Engineer: The target is a bacterial protein containing a methylated-DNA-[protein]-cysteine S-methyltransferase DNA binding domain. Its site combines helical surfaces with a loop bearing charged side chains, and the binder is an antibody Fv.

Target sequence: MELTVEKKLKIDEIVVSIKWGEITQFGDIAEMVWGKRYCGSVVGKYLFSQRGREDYPWWRVVNRDNHPVASIEALSRLENEGHKMRNGRIVKEK

Starting design: VH: EVQLQESGPSLVKPSQTLSLTCSVTGDSVNFLYRSWIRKFPGNKLEYMGYIFFGGRTSYHPSLKSRISITRDTSKNQYYLQLNSVTTEDTATYYCARGNLEYWGQGTSVTVSS VL: DIVLTQSPATLSVTPGDSVSLSCRASQSVRKVLHWYQQKSHESPRLLIKYASTLVSGIPSRFSGSGSGTDFTLSINSVETEDFGMYFCQQDYGRPETFGGGTKLEIK

In silico complex, binder last:
């Protein structure tokens, strides 16, 4: 799957919509953009490159195991949004 | 162009279930958050809840016991069901998507005997 | 619930005046505060997101500022099409809540 300008814009629209205190999976974004869940790594690589972007909540996207983009900043931001973090991943509430 | 249109009854009796439909054109109902908001007499707005990709829902805590938001991708529609209504549920109901940048035109619902 | 208090309840102005509308939150919502306009017989329209980001297609006479608990919507040189209701909304806490609104009306 290629990452065209059109696909980047669609990823951006999804990511900026993610509500404060909520999360979305890389695979869900890939399915929304390409119709195929297994392109989640393409989304992850793109979001890693967007870490410096103003008003862009790249840290709210995680894999199926609740690991965000590999960054200490992501962990800090997720904690500030009320998530409990353990071993680099979000621990879900019951 | 993305468009949302509410439809359903304008009058519902107390204790009945209010059922509304949001018909979506211009994108997929599976795309982004799909919300229901209502405006009471006196201009008070209330965010009722949403459905998101994969079927995840979130509801206002005061409504949680009687609200359901569902969707039908084949019809490109999503739905509000509000059980056991009272006159206090009289409002204009809106569907909206995303960070509420697109709204339907609203549908007025009166709950009255 | 996070309560948003809008003031004044009504603001009467002449076209060409510049105005500011206040929204105060009962606890910090950081910058997760949005502004909507609703004219008579219309649906709400998103004007400002995240306290200060102007939505595409909204005239530049609208601006927003603030963070934490105190927020302001400013309209520079009010035009006749600007009269109506203005609501703030927070999307920081759950449930999401709206302010009670400010009516902008012609003097």
């Amino acid at each position: 799957m290629e990452l065209t300008v059109e696909k980047k814009l669609k990823i951006d629209e999804i990511v900026v919509s993610i509500k404060w205190g909520e999360i979305t999976q890389f695979g869900d974004i890939a399915e929304m953009v390409w119709g195929k869940r297994y392109c989640g790594s393409v989304v992850g690589k793109y979001l890693f490159s967007q870490r410096g972007r103003e008003d862009y909540p790249w840290w709210r996207v995680v894999n199926r195991d609740n690991h965000p983009v590999a960054s200490i900043e992501a962990l800090s931001r997720l904690e500030n949004e009320g998530h409990k973090m353990r071993n680099g991943r979000i621990v879900k509430e019951k | 162009e993305v468009q949302l249109q509410e439809s359903g009854p304008s009058l519902v009796k107390p204790s009945q279930t209010l059922s509304l439909t949001c018909s979506v054109t211009g994108d997929s109902v599976n795309f982004l958050y799909r919300s229901w908001i209502r405006k009471f007499p006196g201009n008070k707005l209330e965010y009722m809840g949403y459905i998101f990709f994969g079927g995840r829902t979130s509801y206002h805590p005061s409504l949680k016991s009687r609200i359901s938001i569902t969707r039908d991708t084949s019809k490109n529609q999503y739905y509000l069901q509000l059980n056991s209504v009272t006159t206090e549920d009289t409002a204009t109901y809106y569907c909206a998507r995303g960070n509420l940048e697109y709204w339907g035109q609203g549908t007025s619902v009166t709950v009255s005997s | 619930d996070i309560v948003l208090t809008q003031s004044p309840a009504t603001l009467s102005v002449t076209p060409g005046d510049s105005v500011s509308l206040s929204c105060r939150a009962s606890q910090s919502v950081r910058k997760v505060l949005h502004w909507y306009q609703q004219k008579s017989h219309e649906s709400p329209r998103l004007l400002i997101k995240y306290a200060s980001t102007l939505v595409s297609g909204i005239p530049s006479r609208f601006s927003g500022s603030g963070s934490g608990t105190d927020f302001t919507l400013s309209i520079n040189s009010v035009e006749t099409e600007d009269f109506g209701m203005y609501f703030c909304q927070q999307d920081y806490g759950r449930p999401e809540t709206f302010g009670g609104g400010t009516k902008l009306e012609i003097k």

Analyst: The structures and binding effects here may be plausible, but all are computed, not measured. HC and LC mark the binder's heavy and light chains, and residues without either label belong to the target. Numbering is sequential along each chain and follows no antibody scheme. Each step is compared with the baseline, the best design so far.

Engineer: What happens with HC Leu32 to Tyr and HC Asn99 to Gly?

Analyst: The leucine rests against Glu13 and Ile14, while the asparagine touches Ser17 and hydrogen-bonds to the Val16 backbone. The pair is predicted to diminish binding greatly. Tyrosine meets Ile14 and Met32, but glycine holds nothing steadily, so the lost hydrogen bond may contribute.

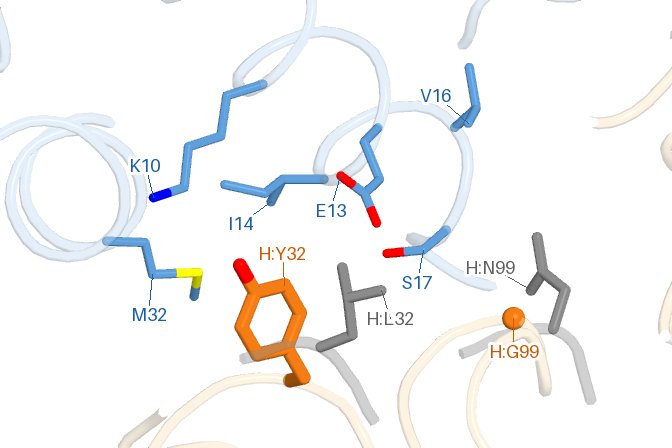
HC Leu32 to Tyr and HC Asn99 to Gly near Glu13, Ile14 and Val16, with old side chains gray, new ones orange and target residues blue. Here and below, any dashes link polar atoms that lie close in one sampled model; only those that persist from model to model count as bonds in the text.

Engineer: And HC Tyr33 to Phe with HC Asn99 to Phe?

Analyst: The tyrosine lies along Ser17, Ile18 and Lys19, hydrogen-bonding to Glu22 and the Lys19 backbone; the asparagine bonds to Val16. This step is predicted to diminish binding sharply. Both phenylalanines touch the target, but neither can form those bonds, which probably explains the loss.

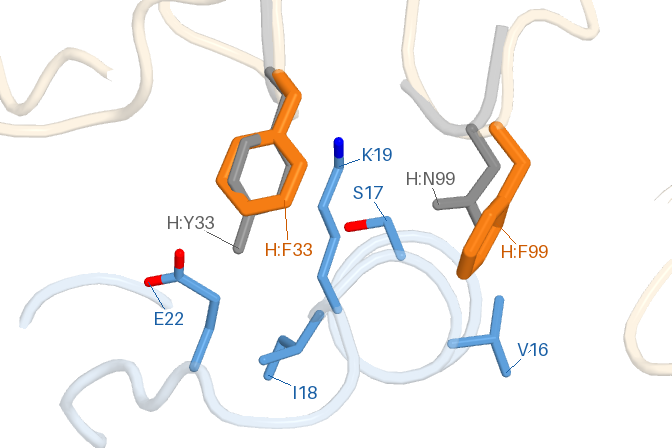
HC Tyr33 to Phe and HC Asn99 to Phe, with target Val16, Lys19 and Glu22.

Engineer: What about HC Leu32 to Arg plus HC Asn99 to Gln?

Analyst: The original residues contact Glu13 and Ile14, and Val16 and Ser17, respectively. Replacing them is predicted to diminish binding. Arginine gains a salt bridge to Glu13, but glutamine finds no lasting contact and the binder shifts. The new charge pair apparently cannot compensate.

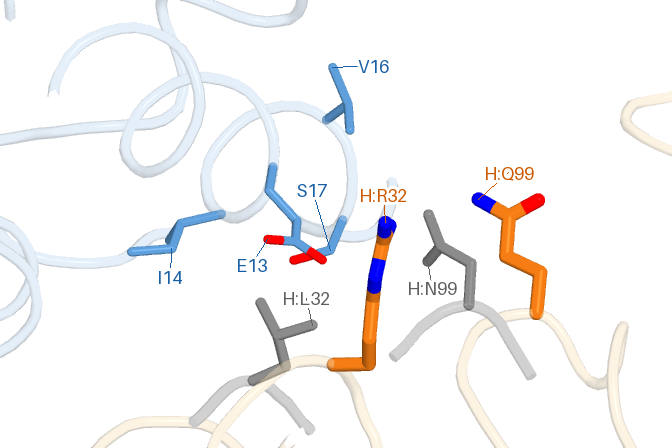
HC Leu32 to Arg and HC Asn99 to Gln, with target Glu13, Val16 and Ser17.

Engineer: How does HC Arg97 to Gln fare with LC Arg30 to Glu?

Analyst: HC Arg97 forms a salt bridge with Glu13, while LC Arg30 only grazes Trp20 and Asn80. Together the mutations are predicted to diminish binding greatly. Glutamate still brushes Trp20, whereas glutamine lets go of the target, making the broken bridge the likelier cause.

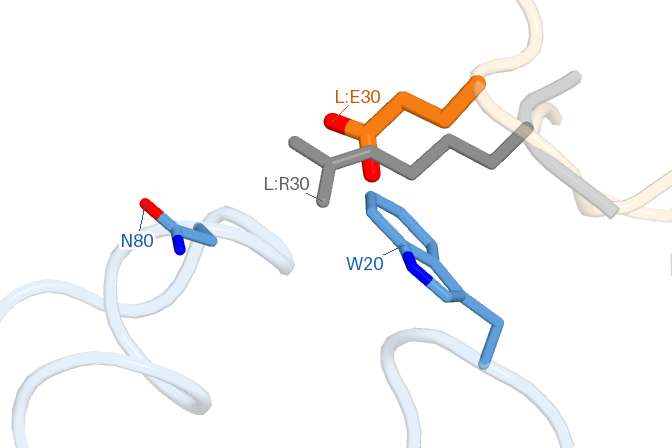
LC Arg30 to Glu beside target Trp20 and Asn80.

Engineer: What of HC Phe31 to Trp and HC Tyr50 to Glu?

Analyst: The phenylalanine sits against Lys10, Glu13, Ile14 and Met32; the tyrosine touches Lys19 and hydrogen-bonds to Glu22. The combination is predicted to diminish binding. Tryptophan keeps its neighbors and adds a bond to Glu13, but glutamate hardly reaches Lys19, and HC Tyr33 also loses its Glu22 bond. An acid near Glu22 may be unwelcome.

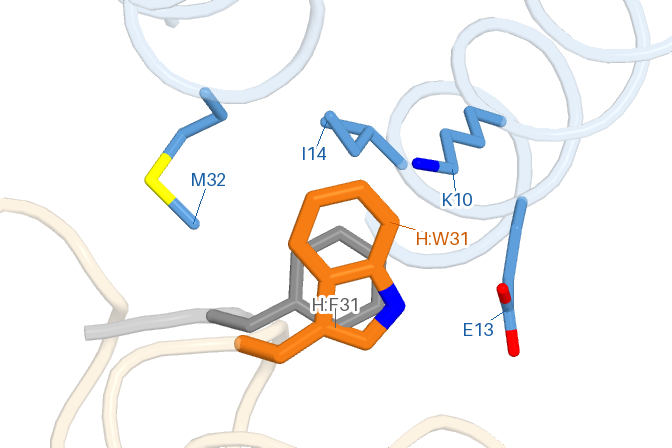
HC Phe31 to Trp among target Lys10, Glu13, Ile14 and Met32.

Engineer: And HC Tyr50 to Lys alone?

Analyst: Giving up that tyrosine's contacts with Lys19 and Glu22 is predicted to diminish binding severely. No reliable arrangement of the complex emerges, so new contacts cannot explain the result.

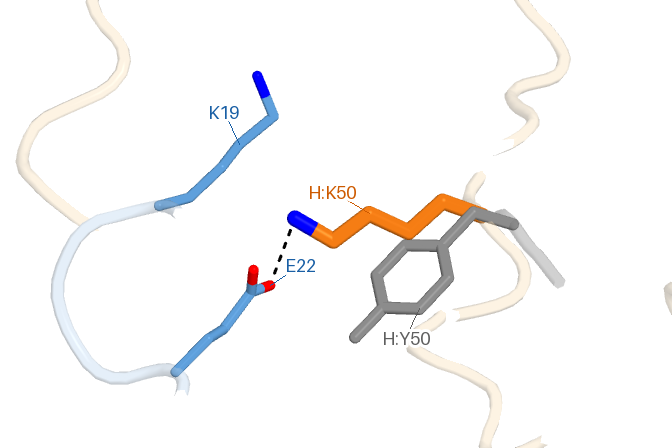
HC Tyr50 to Lys with target Lys19 and Glu22.

Engineer: What does LC Arg30 to Met do?

Analyst: The arginine lightly touches Trp20 and Asn80. Predicted binding is essentially unchanged, and the starting design remains the baseline. Methionine also skims Trp20, suggesting that this charge matters little here.

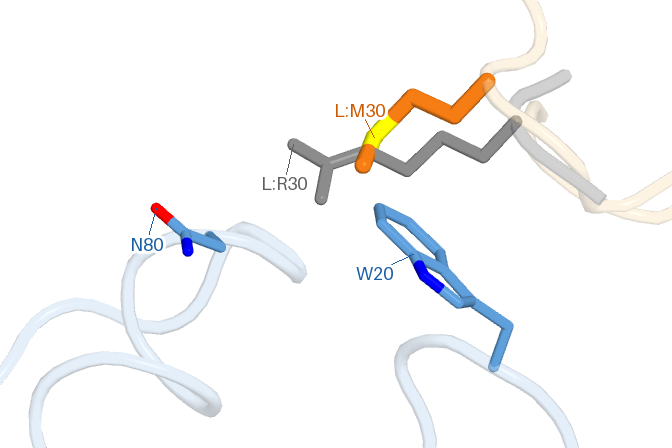
LC Arg30 to Met near target Trp20 and Asn80.

Engineer: How about HC Glu101 to Asp with LC Tyr92 to Ser?

Analyst: The glutamate sits near the similarly charged Glu13, and the tyrosine leans on Trp20. This step is predicted to boost binding, and both mutations enter the baseline. Aspartate remains near Glu13, serine scarcely meets Trp20, and LC Tyr50 gains a hydrogen bond to Arg60, while HC Arg56 loses one to the Ile23 backbone. The shorter acid might ease repulsion, but neither mutation can be credited separately.

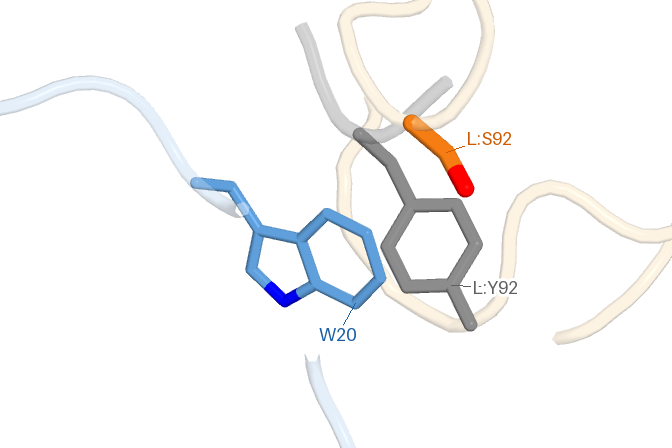
LC Tyr92 to Ser beside target Trp20.

Engineer: What happens with HC Gly54 to Pro?

Analyst: The glycine has no stable target contact. Proline is predicted to boost binding and is carried forward. It rests on Asp28, HC Phe52 reaches Met32, and HC Arg56 regains its Ile23 bond. Proline restricts the backbone, so it may steady this CDR-H2 loop while adding contact.

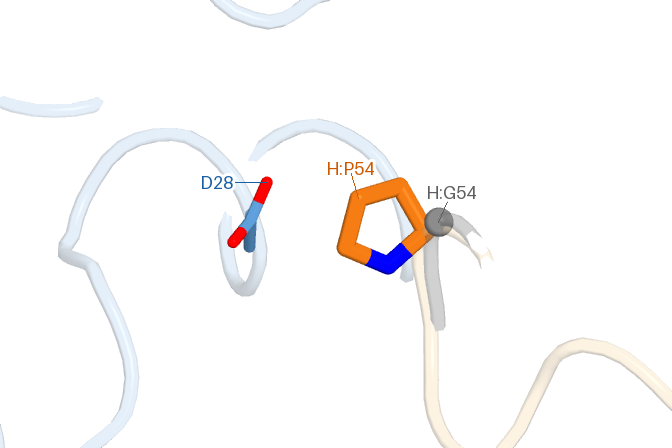
HC Gly54 to Pro beside target Asp28.

Engineer: And HC Tyr33 to Ser with HC Phe53 to Leu?

Analyst: The tyrosine bonds to Lys19 and Glu22, and the phenylalanine covers Asp28, Glu31 and Met32. Shrinking both is predicted to diminish binding greatly. Serine makes no steady contact and leucine misses Glu31, so both probably lack the necessary reach.

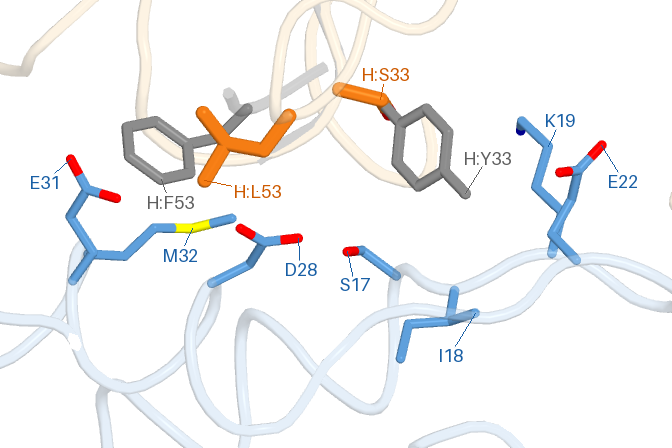
HC Tyr33 to Ser and HC Phe53 to Leu, with target Lys19, Glu22, Asp28 and Glu31.

Engineer: What about HC Arg97 to Asn and LC Asp91 to Tyr?

Analyst: The old residues form salt bridges with Glu13 and Lys19, respectively. These mutations are predicted to diminish binding sharply. The modelled complex is too uncertain to read, though removing both charge partners is a plausible cause.

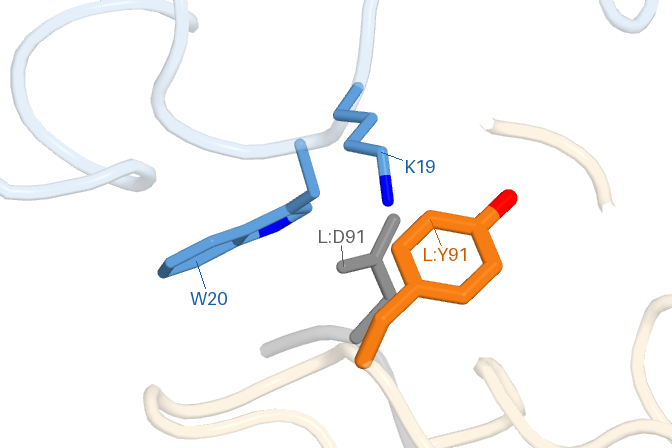
LC Asp91 to Tyr with target Lys19 and Trp20.

Engineer: How do HC Phe31 to Asn and HC Leu32 to Pro fare?

Analyst: Both original residues lie against Glu13 and Ile14, and the phenylalanine also meets Lys10. The step is predicted to diminish binding greatly. Asparagine bonds to Ser17 and proline touches Ile14, but neighboring HC Tyr33 loses its hydrogen bonds, perhaps because CDR-H1 changes shape.

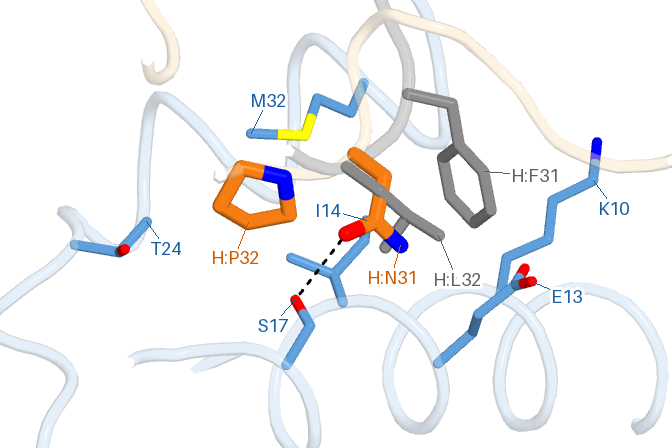
HC Phe31 to Asn and HC Leu32 to Pro, with target Glu13, Ile14 and Ser17.

Engineer: And HC Phe31 to Tyr by itself?

Analyst: The existing ring contacts Lys10, Glu13 and Ile14. Binding is predicted to stay about level, so phenylalanine remains. Tyrosine adds hydrogen bonds to Glu13 and the Lys10 backbone, which may only repay the cost of taking its hydroxyl out of water.

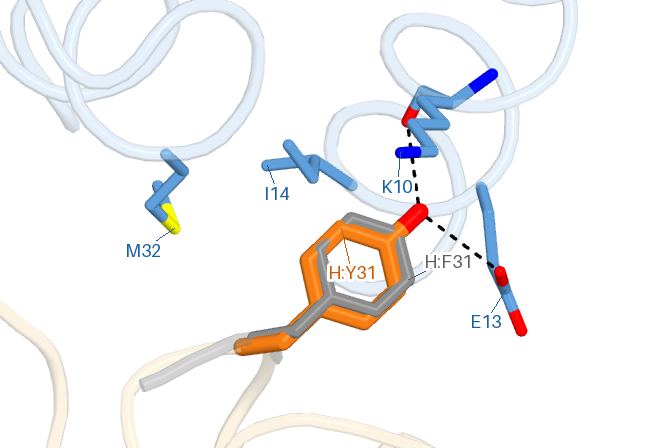
HC Phe31 to Tyr near target Lys10, Glu13 and Ile14.

Engineer: What of HC Tyr33 to Asn with LC Arg30 to Lys?

Analyst: The tyrosine bonds to Lys19 and Glu22, and in this baseline the arginine rests on Trp20. The pair is predicted to diminish binding severely. Asparagine only brushes Ser17 and Lys19, lysine has no lasting contact, and LC Val32 leaves Trp20. Both mutations may loosen the hold on the target loop.

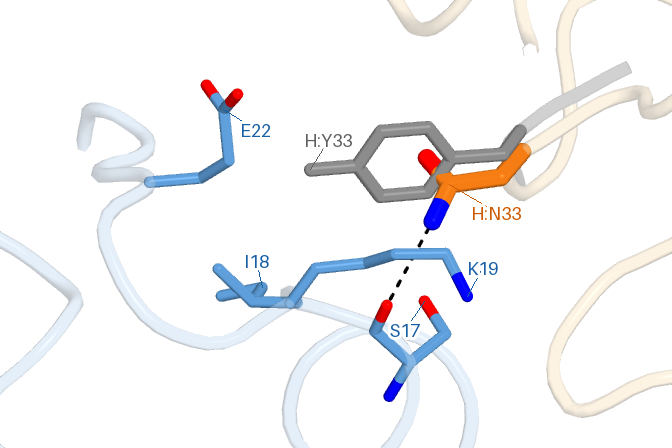
HC Tyr33 to Asn with target Ser17, Lys19 and Glu22.

Engineer: How about HC Phe52 to Gln and LC Val55 to Leu?

Analyst: The phenylalanine touches Thr24 and Met32, while the valine has no steady target partner. Together the mutations are predicted to boost binding, and both join the baseline. Glutamine hydrogen-bonds to the Ile23 backbone, and HC Leu32 trades Glu13 for Ile18 and Met32. The new bond may help, although LC Leu55, still without steady contact, could act indirectly.

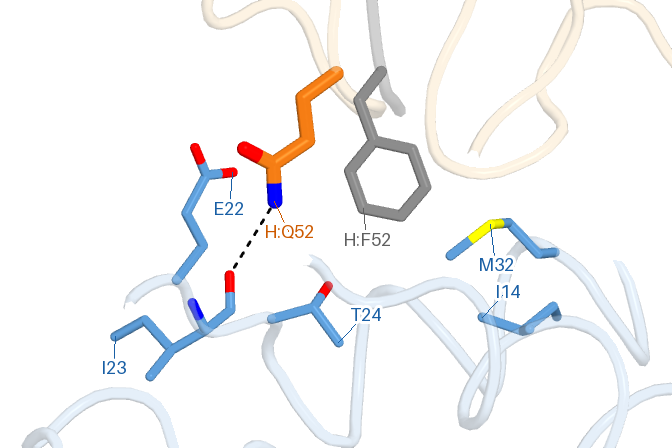
HC Phe52 to Gln near target Ile23, Thr24 and Met32.

Engineer: What does HC Tyr33 to Asn do alone?

Analyst: The tyrosine now lies against Ser17, Ile18, Lys19 and Glu22 with its hydrogen bonds intact. Replacing it is predicted to diminish binding. Asparagine merely grazes Lys19 and Glu22, suggesting that polarity without the ring's reach is insufficient.

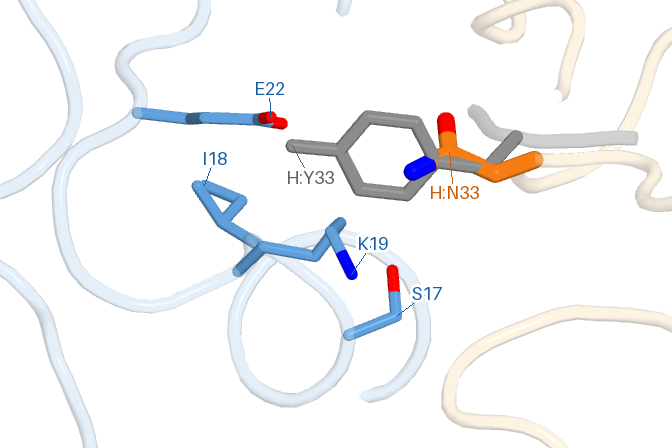
HC Tyr33 to Asn beside target Ser17, Ile18, Lys19 and Glu22.

Engineer: Which design is best overall?

Analyst: It carries HC Phe52 to Gln, HC Gly54 to Pro, HC Glu101 to Asp, LC Val55 to Leu and LC Tyr92 to Ser. Together these are predicted to boost binding greatly over the start, with a confidently modelled interface.

Final design: VH: EVQLQESGPSLVKPSQTLSLTCSVTGDSVNFLYRSWIRKFPGNKLEYMGYIQFPGRTSYHPSLKSRISITRDTSKNQYYLQLNSVTTEDTATYYCARGNLDYWGQGTSVTVSS VL: DIVLTQSPATLSVTPGDSVSLSCRASQSVRKVLHWYQQKSHESPRLLIKYASTLLSGIPSRFSGSGSGTDFTLSINSVETEDFGMYFCQQDSGRPETFGGGTKLEIK

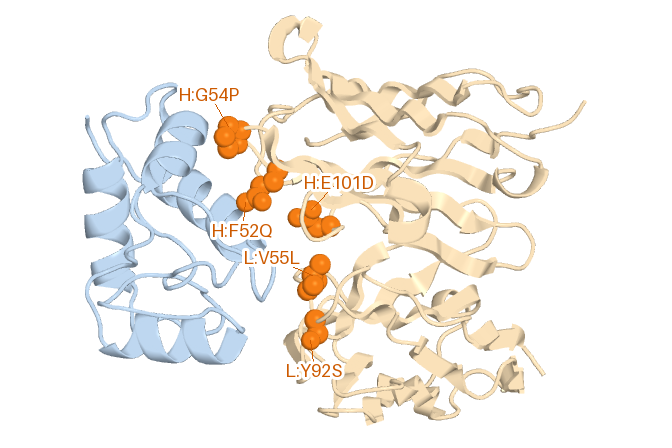
The final complex, with the target pale blue, the binder pale orange and side chains that differ from the start as orange spheres.

Engineer: So what does this target want from a binder?

Analyst: The predictions favor tyrosines at HC 33 and HC 50, with rings against Lys19 and hydroxyls bonding to Glu22. They also favor keeping complementary charges: HC Arg97 for Glu13, LC Asp91 and LC Glu96 for Lys19, and HC Arg56 and LC Arg94 for Glu22, although no step isolates those bridges.

Against the helices, the preferred residues are an aromatic at HC 31, leucine at HC 32, phenylalanine at HC 53 and proline at HC 54. Glutamine at HC 52 appears to suit the Ile23 backbone. Several of these preferences rest on paired mutations.

The predictions argue against shortening HC Tyr33, putting a charge at HC 50 or removing salt bridge partners. An added hydrogen bond or charge pair need not boost predicted binding, especially when existing contacts are lost along the way.